Redesigning a minibinder against 5-formyltetrahydrofolate cyclo-ligase

The starting design is a 94-residue helical minibinder that lays its second and third helices against 5-formyltetrahydrofolate cyclo-ligase from Atopobiaceae. Every structure and outcome here is computed, and none comes from a measurement.

Target sequence: MTVLTYVSVSSEVSTRMFIECALRDGKTVAVPRCMPGRRLEFVAITFLDQLIAAPFGLLEPPKELPALTEEQMDASICIVPALLVDTKGYRLGYGAGFYDRFLSTYPGKKICLAYQQNLSRETLPHTAFDVAVDMVITELDVLTCA

Starting design: SRTIESLLRELRSAIREARGVLEIIRIALEFLYEFADAVMSSSSLSEEQIRRIESLIKELFRAIKRLFRRPSRRARRRIERLIREIARAIMGEN

Predicted starting complex, target first:
Amino acid sequence: MTVLTYVSVSSEVSTRMFIECALRDGKTVAVPRCMPGRRLEFVAITFLDQLIAAPFGLLEPPKELPALTEEQMDASICIVPALLVDTKGYRLGYGAGFYDRFLSTYPGKKICLAYQQNLSRETLPHTAFDVAVDMVITELDVLTCA
Amino acid sequence: SRTIESLLRELRSAIREARGVLEIIRIALEFLYEFADAVMSSSSLSEEQIRRIESLIKELFRAIKRLFRRPSRRARRRIERLIREIARAIMGEN
């Protein structure tokens, strides 16, 4: 099983332990690398210390490591960050626009991790190009979105 | 061709006309993306300036979450102040 996931840095829901557990279980874990044109690609890693500092306190895989192909992501899930998320699965912040572009053609399950206090009961502002996630998981709830 | 000063004027106008907290948050985040592009295109920023900008961005994210959880005029003004501070840091301290 392949898991696409953000690498938590600051106030996001932490993914460090999740990543370490998934790698220990023999899962393929891929993390994002920003590309020109506001594109994301995902790069398989074998341990967190491979990651290199990038601007704004981000961590990225080394540029020499290859990105996953669409075929390699065929049966994957994607863990998506957000500053805010609503109950329909729309997100704001933490690269949401980059993720909307990636997710528009992504066939796997889309899951947002969020703290309950950042879950909006009102629909967040969005356009037709925004992509909702399938599920939101908080410390209190698991919400299936539409 | 678009200047940081022009973006700040647009921001102030958009926030003044915003109909609610969520729209203010959306506007602030859009403005931050414009500033990030400016930082990435600048080769003249020192390591110290970049660290200061990164710190201010983290404060802005915290301020946005506070505004979302507890709307108030004070929380709104803090977001506006942080955006101005980020803009000044990007243009250099004069």

Target residues are always labelled as such; all others belong to the binder. On helix 2, L22 and R26 rest against target P125, I25 meets target L84, and L29 sits among target L83, L92 and G93. D37 forms a salt bridge with target R38. A36 and V39 gather around target F56 with E54 and I57 from helix 3. Further along that helix, F61, I64 and F68 cover the patch around target L83 and L84, and K65 hydrogen-bonds to target S11. Each round alters the best design so far, called the incumbent.

Round 1. What happens with L29I, E54Q and F61A together?

Result: Predicted affinity decreases, and the starting design stays. The model cannot place this variant reliably, so only the old contacts offer clues. Alanine probably cannot fill the space F61 occupies against target L83 and Y94, though the other changes may contribute.

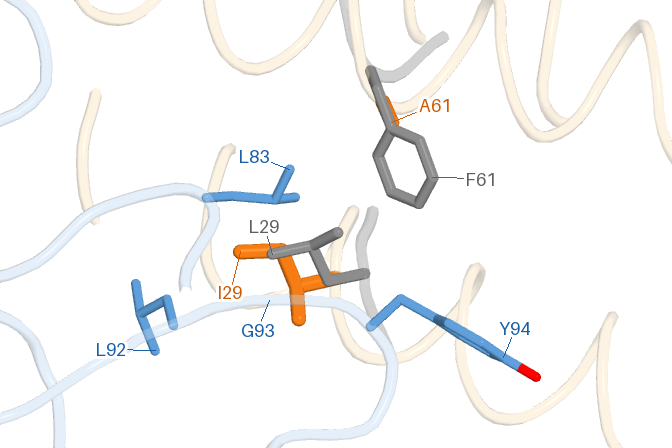
L29I and F61A near target L83, L92 and Y94, with old side chains gray, new ones orange and target residues blue. In every panel, a dashed line is a polar contact in that particular model; some don't hold up in repeat predictions, and the text doesn't count them.

Round 2. How does the design fare with I25M, F61W and K65A?

Result: It is far inferior by the score, with no dependable binding geometry. Alanine cannot make the K65 hydrogen bond to target S11, while methionine and tryptophan may fit awkwardly against target L84 and L83.

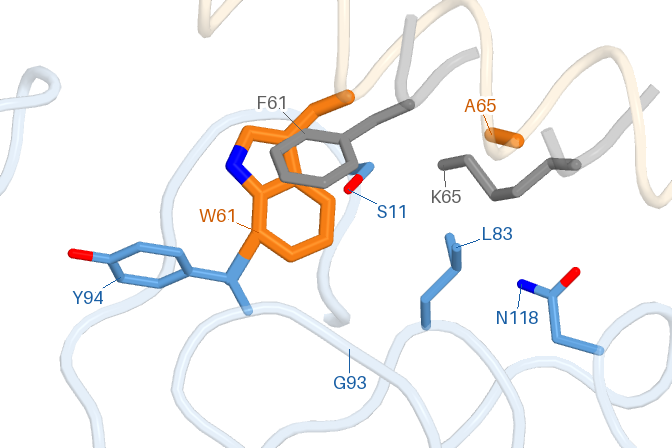
F61W and K65A beside target S11, L83 and Y94.

Round 3. What do D37E, E54D and I57T do?

Result: They are predicted to stabilize the complex, and all three enter the incumbent. The shorter D54 hydrogen-bonds to the backbone of target G57 as well as F56. E37 keeps the salt bridge to target R38, now joined by E34, and T57 stays against target F56, now joined by L32. These additions plausibly help, but no single change can take the credit.

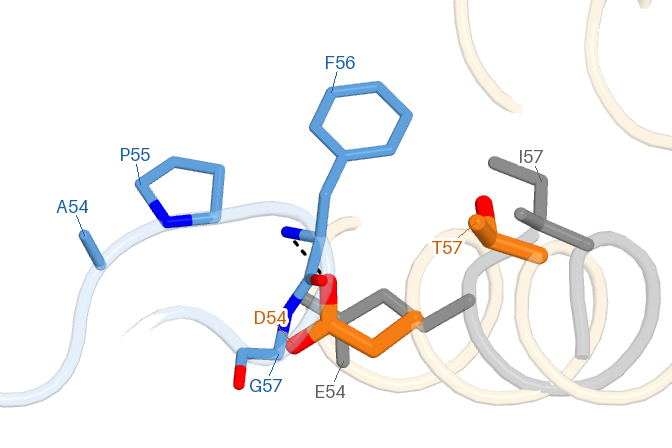
E54D and I57T beside target P55, F56 and G57.

Round 4. What follows from L29I, E37Y, K65G and R69K?

Result: Predicted affinity decreases sharply, and the binder's placement becomes uncertain. Tyrosine removes a charge paired with target R38, and glycine both gives up the bond to target S11 and tends to loosen helices. Either could matter.

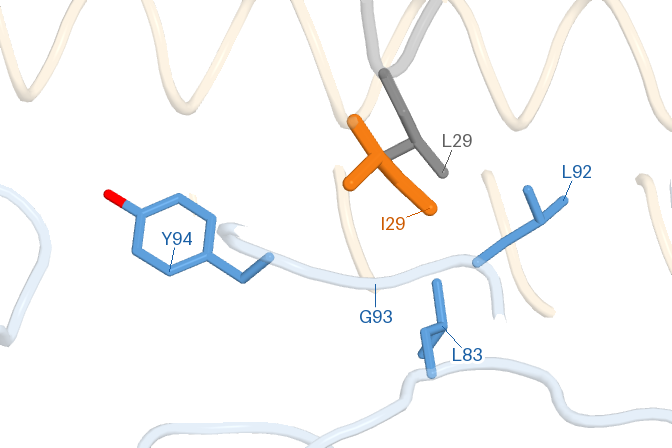
L29I among target L83, L92 and G93.

Round 5. What is the effect of Y33K alone?

Result: The change is predicted to be damaging and is dropped. Y33, on helix 2, leans on target F98, whereas lysine lies against target R38. Trading an aromatic contact for two neighboring positive charges is the likely cost.

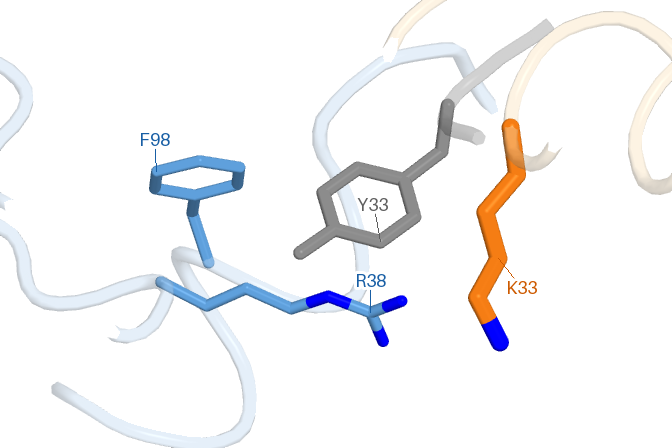
Y33K with target R38 and F98.

Round 6. Does R26K make a difference?

Result: It is predicted to be tolerated, with no clear gain, so the incumbent stays. Arginine touches target L92 and P125, while lysine keeps the same charge and touches only the proline. The missing contact seems to matter little.

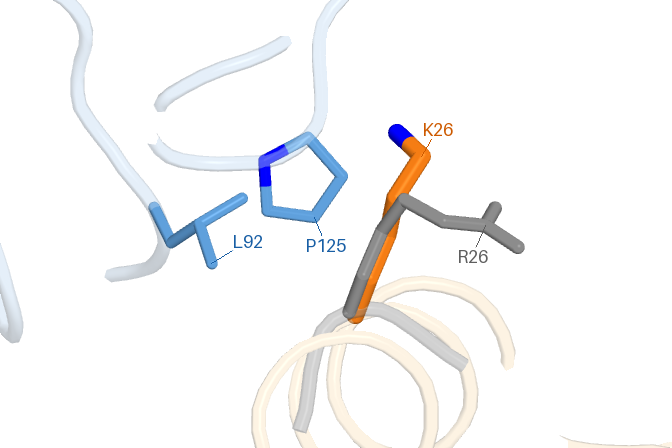
R26K beside target L92 and P125.

Round 7. How do E34D, I64K and R69M affect the complex?

Result: They are predicted to destabilize it greatly, and no trustworthy arrangement emerges. I64K puts a charge where isoleucine meets the hydrophobic target L83, and the shorter D34 may struggle to reach target R38.

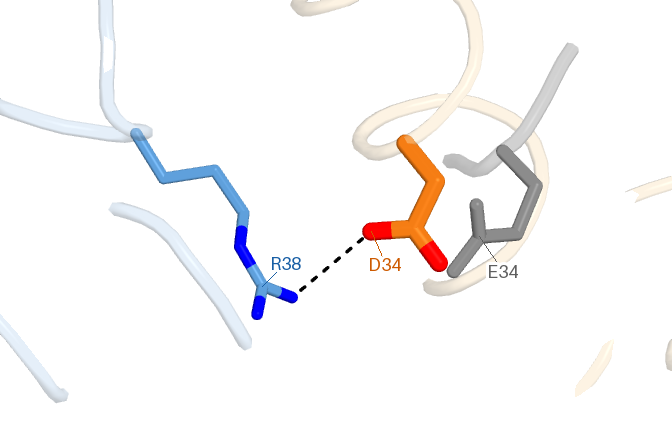
E34D with target R38.

Round 8. What about E5R, R26E and M40V?

Result: This variant is inferior by the score. Position 5, on helix 1, has no lasting target contact in either form. E26 keeps target P125 but loses target L92, and V40 gives up a faint contact with target C34. Lysine at 26 loses the same contact harmlessly in round 6, so the charge reversal or the other changes are likelier causes.

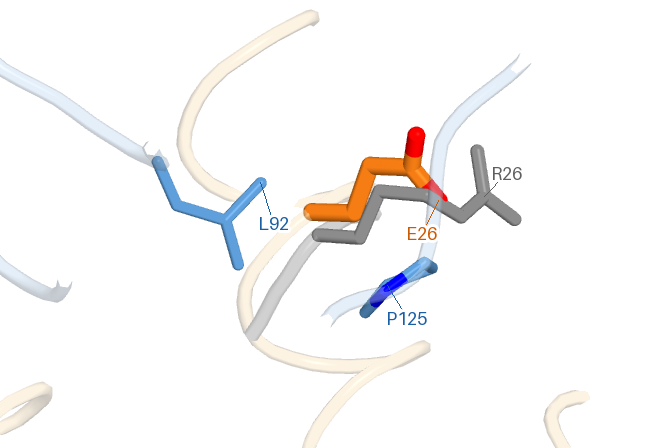
R26E next to target L92 and P125.

Round 9. What comes of combining R26K, Y33D, F61H and K65E?

Result: Predicted affinity increases, and all four are carried forward. D33 still touches target F98 and adds hydrogen bonds to the backbone of target G95 and G97. Glycine-rich loops often cradle a negative group with their backbone NH groups, which may explain the gain, although this round does not isolate it. K26 touches target L92 and P125. H61 keeps target Y94 and E65 keeps target S11, while both let go of target L83.

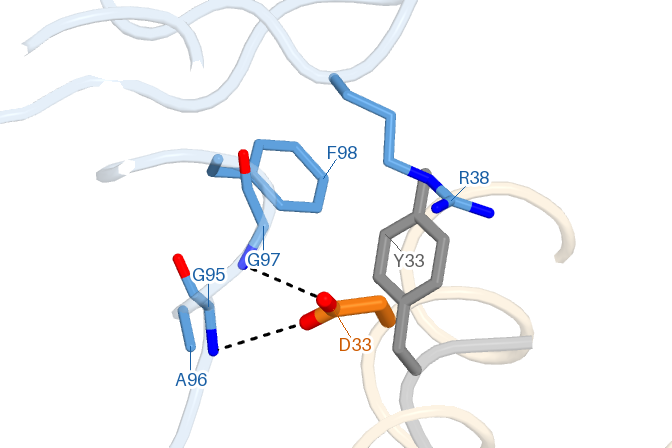
Y33D with target R38, G95, G97 and F98.

Round 10. What does one more methylene, in D33E, do?

Result: It is predicted to destabilize the complex, so D33 stays. Glutamate keeps both backbone bonds, adds one to target A96 and forms a salt bridge with target R38. However, it and A36 lose target F98, and F35 loses target F56. The longer side chain may buy its polar contacts at the expense of nearby packing.

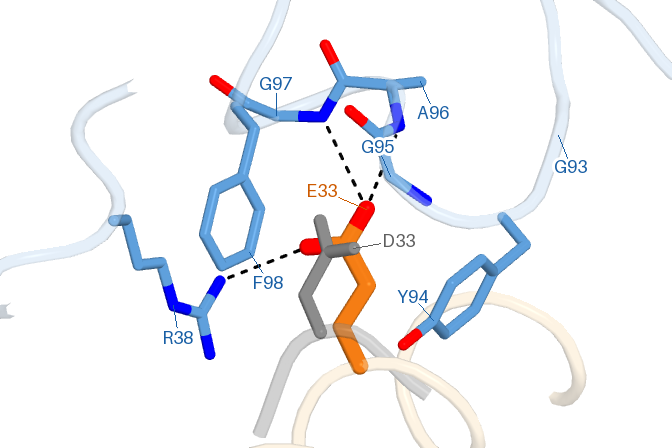
D33E with target R38 and the target stretch from G93 to F98.

Round 11. How does L22M compare with the incumbent?

Result: The two are about level by the score, and leucine remains. Methionine holds on to target P125 but not target E122 or L124, suggesting that this edge of the interface is forgiving.

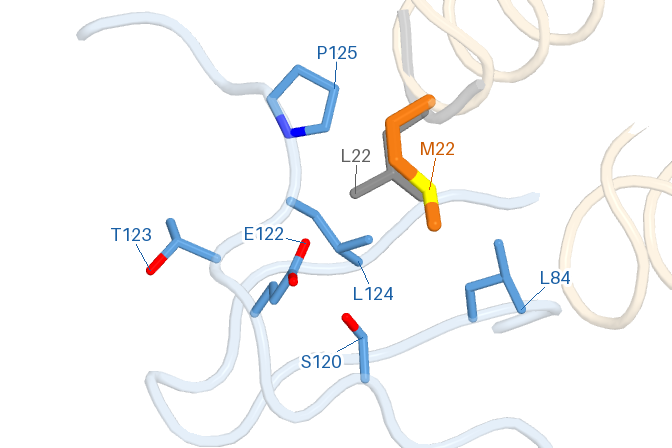
L22M near target E122, L124 and P125.

Round 12. Where do E23K, L29K, E37Y and I64V lead?

Result: The set is predicted to be very damaging. K29 gains a salt bridge to target D130 but leaves target G93, and nearby L22 and I25 lose contacts. Y37 trades backbone bonds to target G37 and R38 for packing against target R38 and F98. Positions 23 and 64 hardly engage the target either way. A charge within the hydrophobic patch is one plausible culprit.

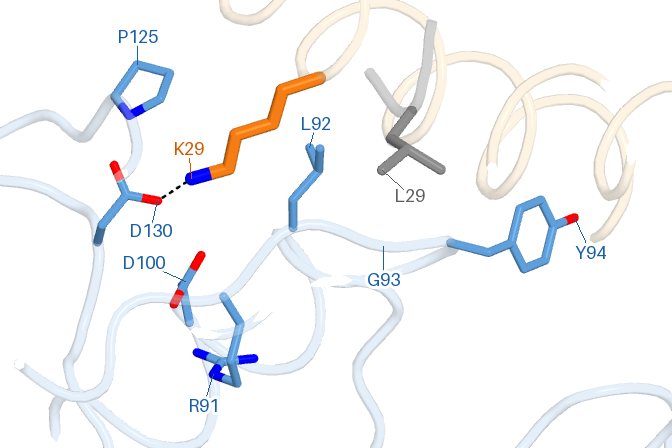
L29K with target L92, G93 and D130.

Round 13. What if D33Y, D54E and T57I restore three starting residues?

Result: Predicted affinity decreases. Y33 lies against target R38 without the bonds to target G95 and G97, and E54 loses the bond to target G57. I57 touches target F56 as threonine does, so the lost backbone bonds are the more evident explanation.

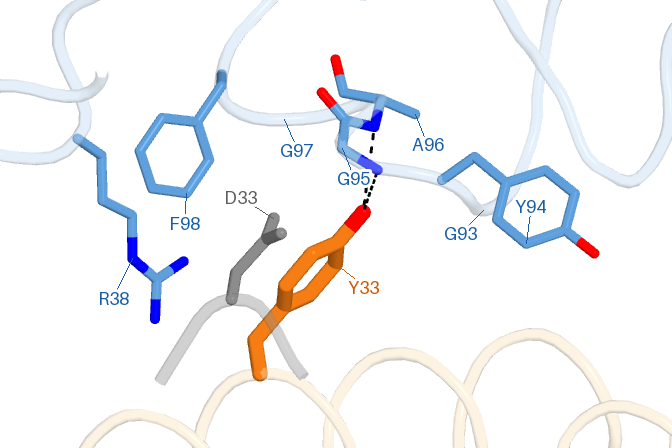
D33Y beside target R38, G95 and G97.

Round 14. How does E65V fare by itself?

Result: It is inferior by the score. Valine gains contact with target L83 but cannot hydrogen-bond to target S11, and elsewhere D33 loses its bond to target G95. A polar side chain seems to suit this spot, and valine's low helix propensity may add to the cost.

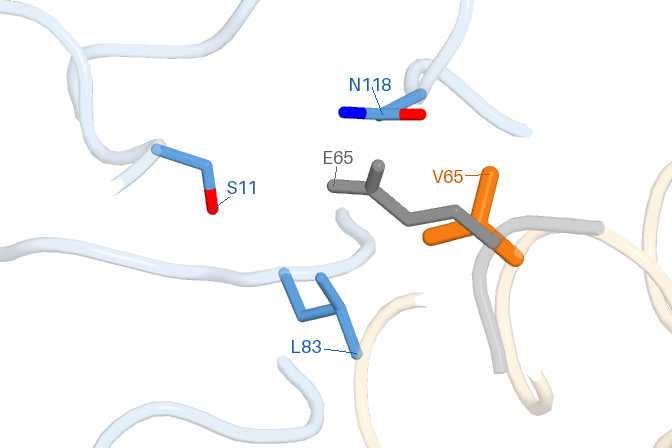
E65V near target S11, L83 and N118.

Round 15. What is the outcome of D33Y, F35W and F68I?

Result: Predicted affinity decreases steeply. Y33 rests on target Y94, G95 and F98 but again makes no backbone bonds. W35 stays on target F56, while I68 keeps target L84 and exchanges target S120 for target L83. I25 also loses target L84, so the harm may be spread across the interface.

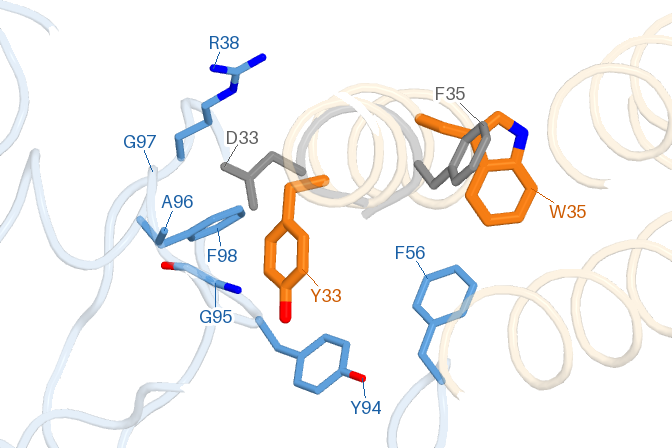
D33Y and F35W with target F56, Y94, G95 and F98.

Round 16. What do I25S, L32M, E34Q and F35Y bring?

Result: Together they are predicted to destabilize the complex. M32 and Y35 preserve the contacts with target Y94 and F56, respectively. The likelier losses are the small S25, which no longer reaches target L84, and the neutral Q34, which cannot form a salt bridge with target R38.

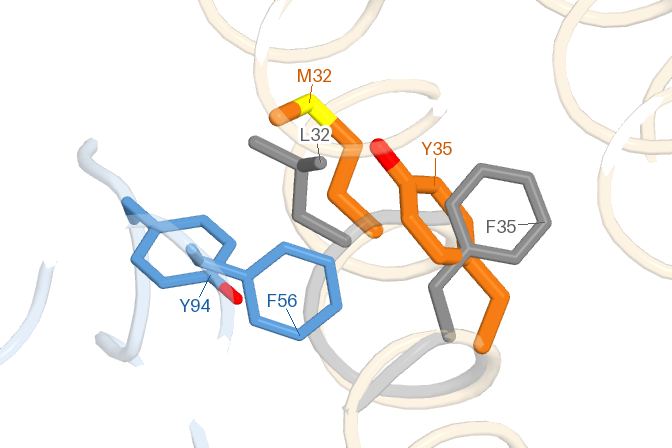
L32M and F35Y beside target F56 and Y94.

Round 17. What happens when D54N turns an acid into an amide?

Result: The change is predicted to be advantageous and joins the incumbent. N54 keeps the backbone bonds to target F56 and G57, adds one to target A54 and touches target P55. Unlike aspartate, asparagine can donate a hydrogen bond as well as accept one, which probably lets it engage a backbone carbonyl.

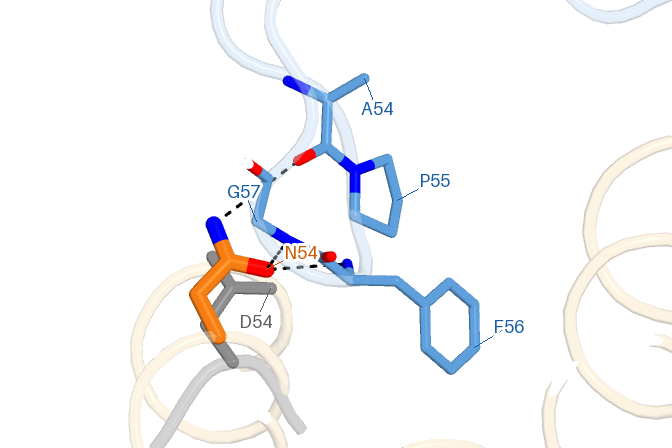
D54N with target A54, P55, F56 and G57.

Round 18. How does the binder respond to E23Y, D33V, H61S and R69Y?

Result: The combination is predicted to be severely damaging, and the model finds no convincing way to seat it. E23 and R69 only graze the target beforehand. Suspicion falls more on valine, which cannot replace the D33 bonds to target G95 and G97, and serine, which may fall short of target L83, now touched by H61.

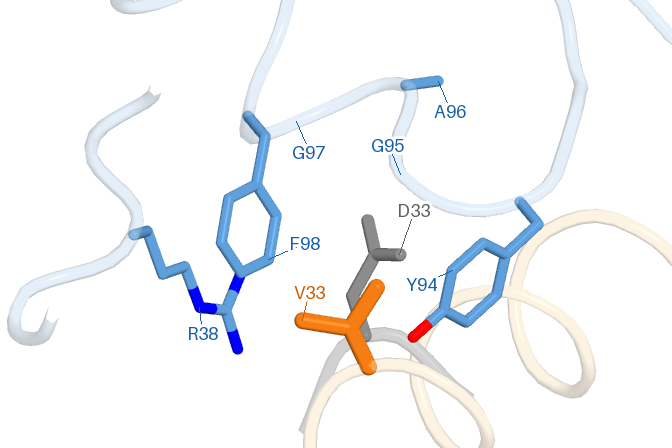
D33V near target G95, G97 and F98.

Round 19. What do L22H, I50M and E65D amount to?

Result: Predicted affinity is essentially unchanged, and the incumbent stands. H22 keeps target L124 and P125 but not E122, M50 stays on target P55, and D65 bonds to target S11 but no longer to target N118. Gains elsewhere, including a salt bridge from K26 to target D130, may offset the losses.

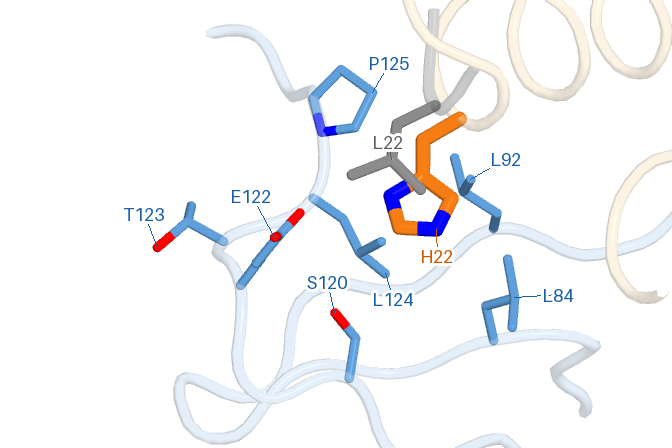
L22H beside target E122, L124 and P125.

The best design overall comes from round 17. It carries R26K, Y33D, D37E, E54N, I57T, F61H and K65E relative to the start, is far superior to it by the score, and has a confidently predicted interface.

Final design: SRTIESLLRELRSAIREARGVLEIIKIALEFLDEFAEAVMSSSSLSEEQIRRINSLTKELHRAIERLFRRPSRRARRRIERLIREIARAIMGEN

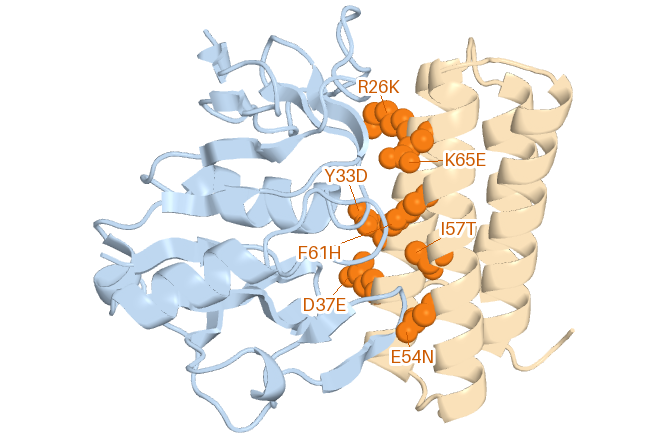
The final complex, with the target pale blue, the binder pale orange and side chains that differ from the start as orange spheres.

The predictions favor short polar side chains where the target exposes its backbone: aspartate at 33 for target G95 and G97, and asparagine at 54 for target A54, F56 and G57. Single changes support both, as well as a hydrogen-bonding residue at 65 facing target S11. Acids at 34 and 37 complement target R38, although that evidence comes from combined changes.

Around these anchors, the favored design keeps hydrophobic I25, L29, I64 and F68 on the patch formed by target L83, L84 and L92, and surrounds target F56 with residues including L32, F35, A36, V39 and T57. Positions 22 and 50 allow some variety, and 26 accepts arginine or lysine. The predictions argue against lysine or the longer glutamate at 33 and valine at 65, and, less directly, against charges at 29 and 64 or very small residues at 25 and 61.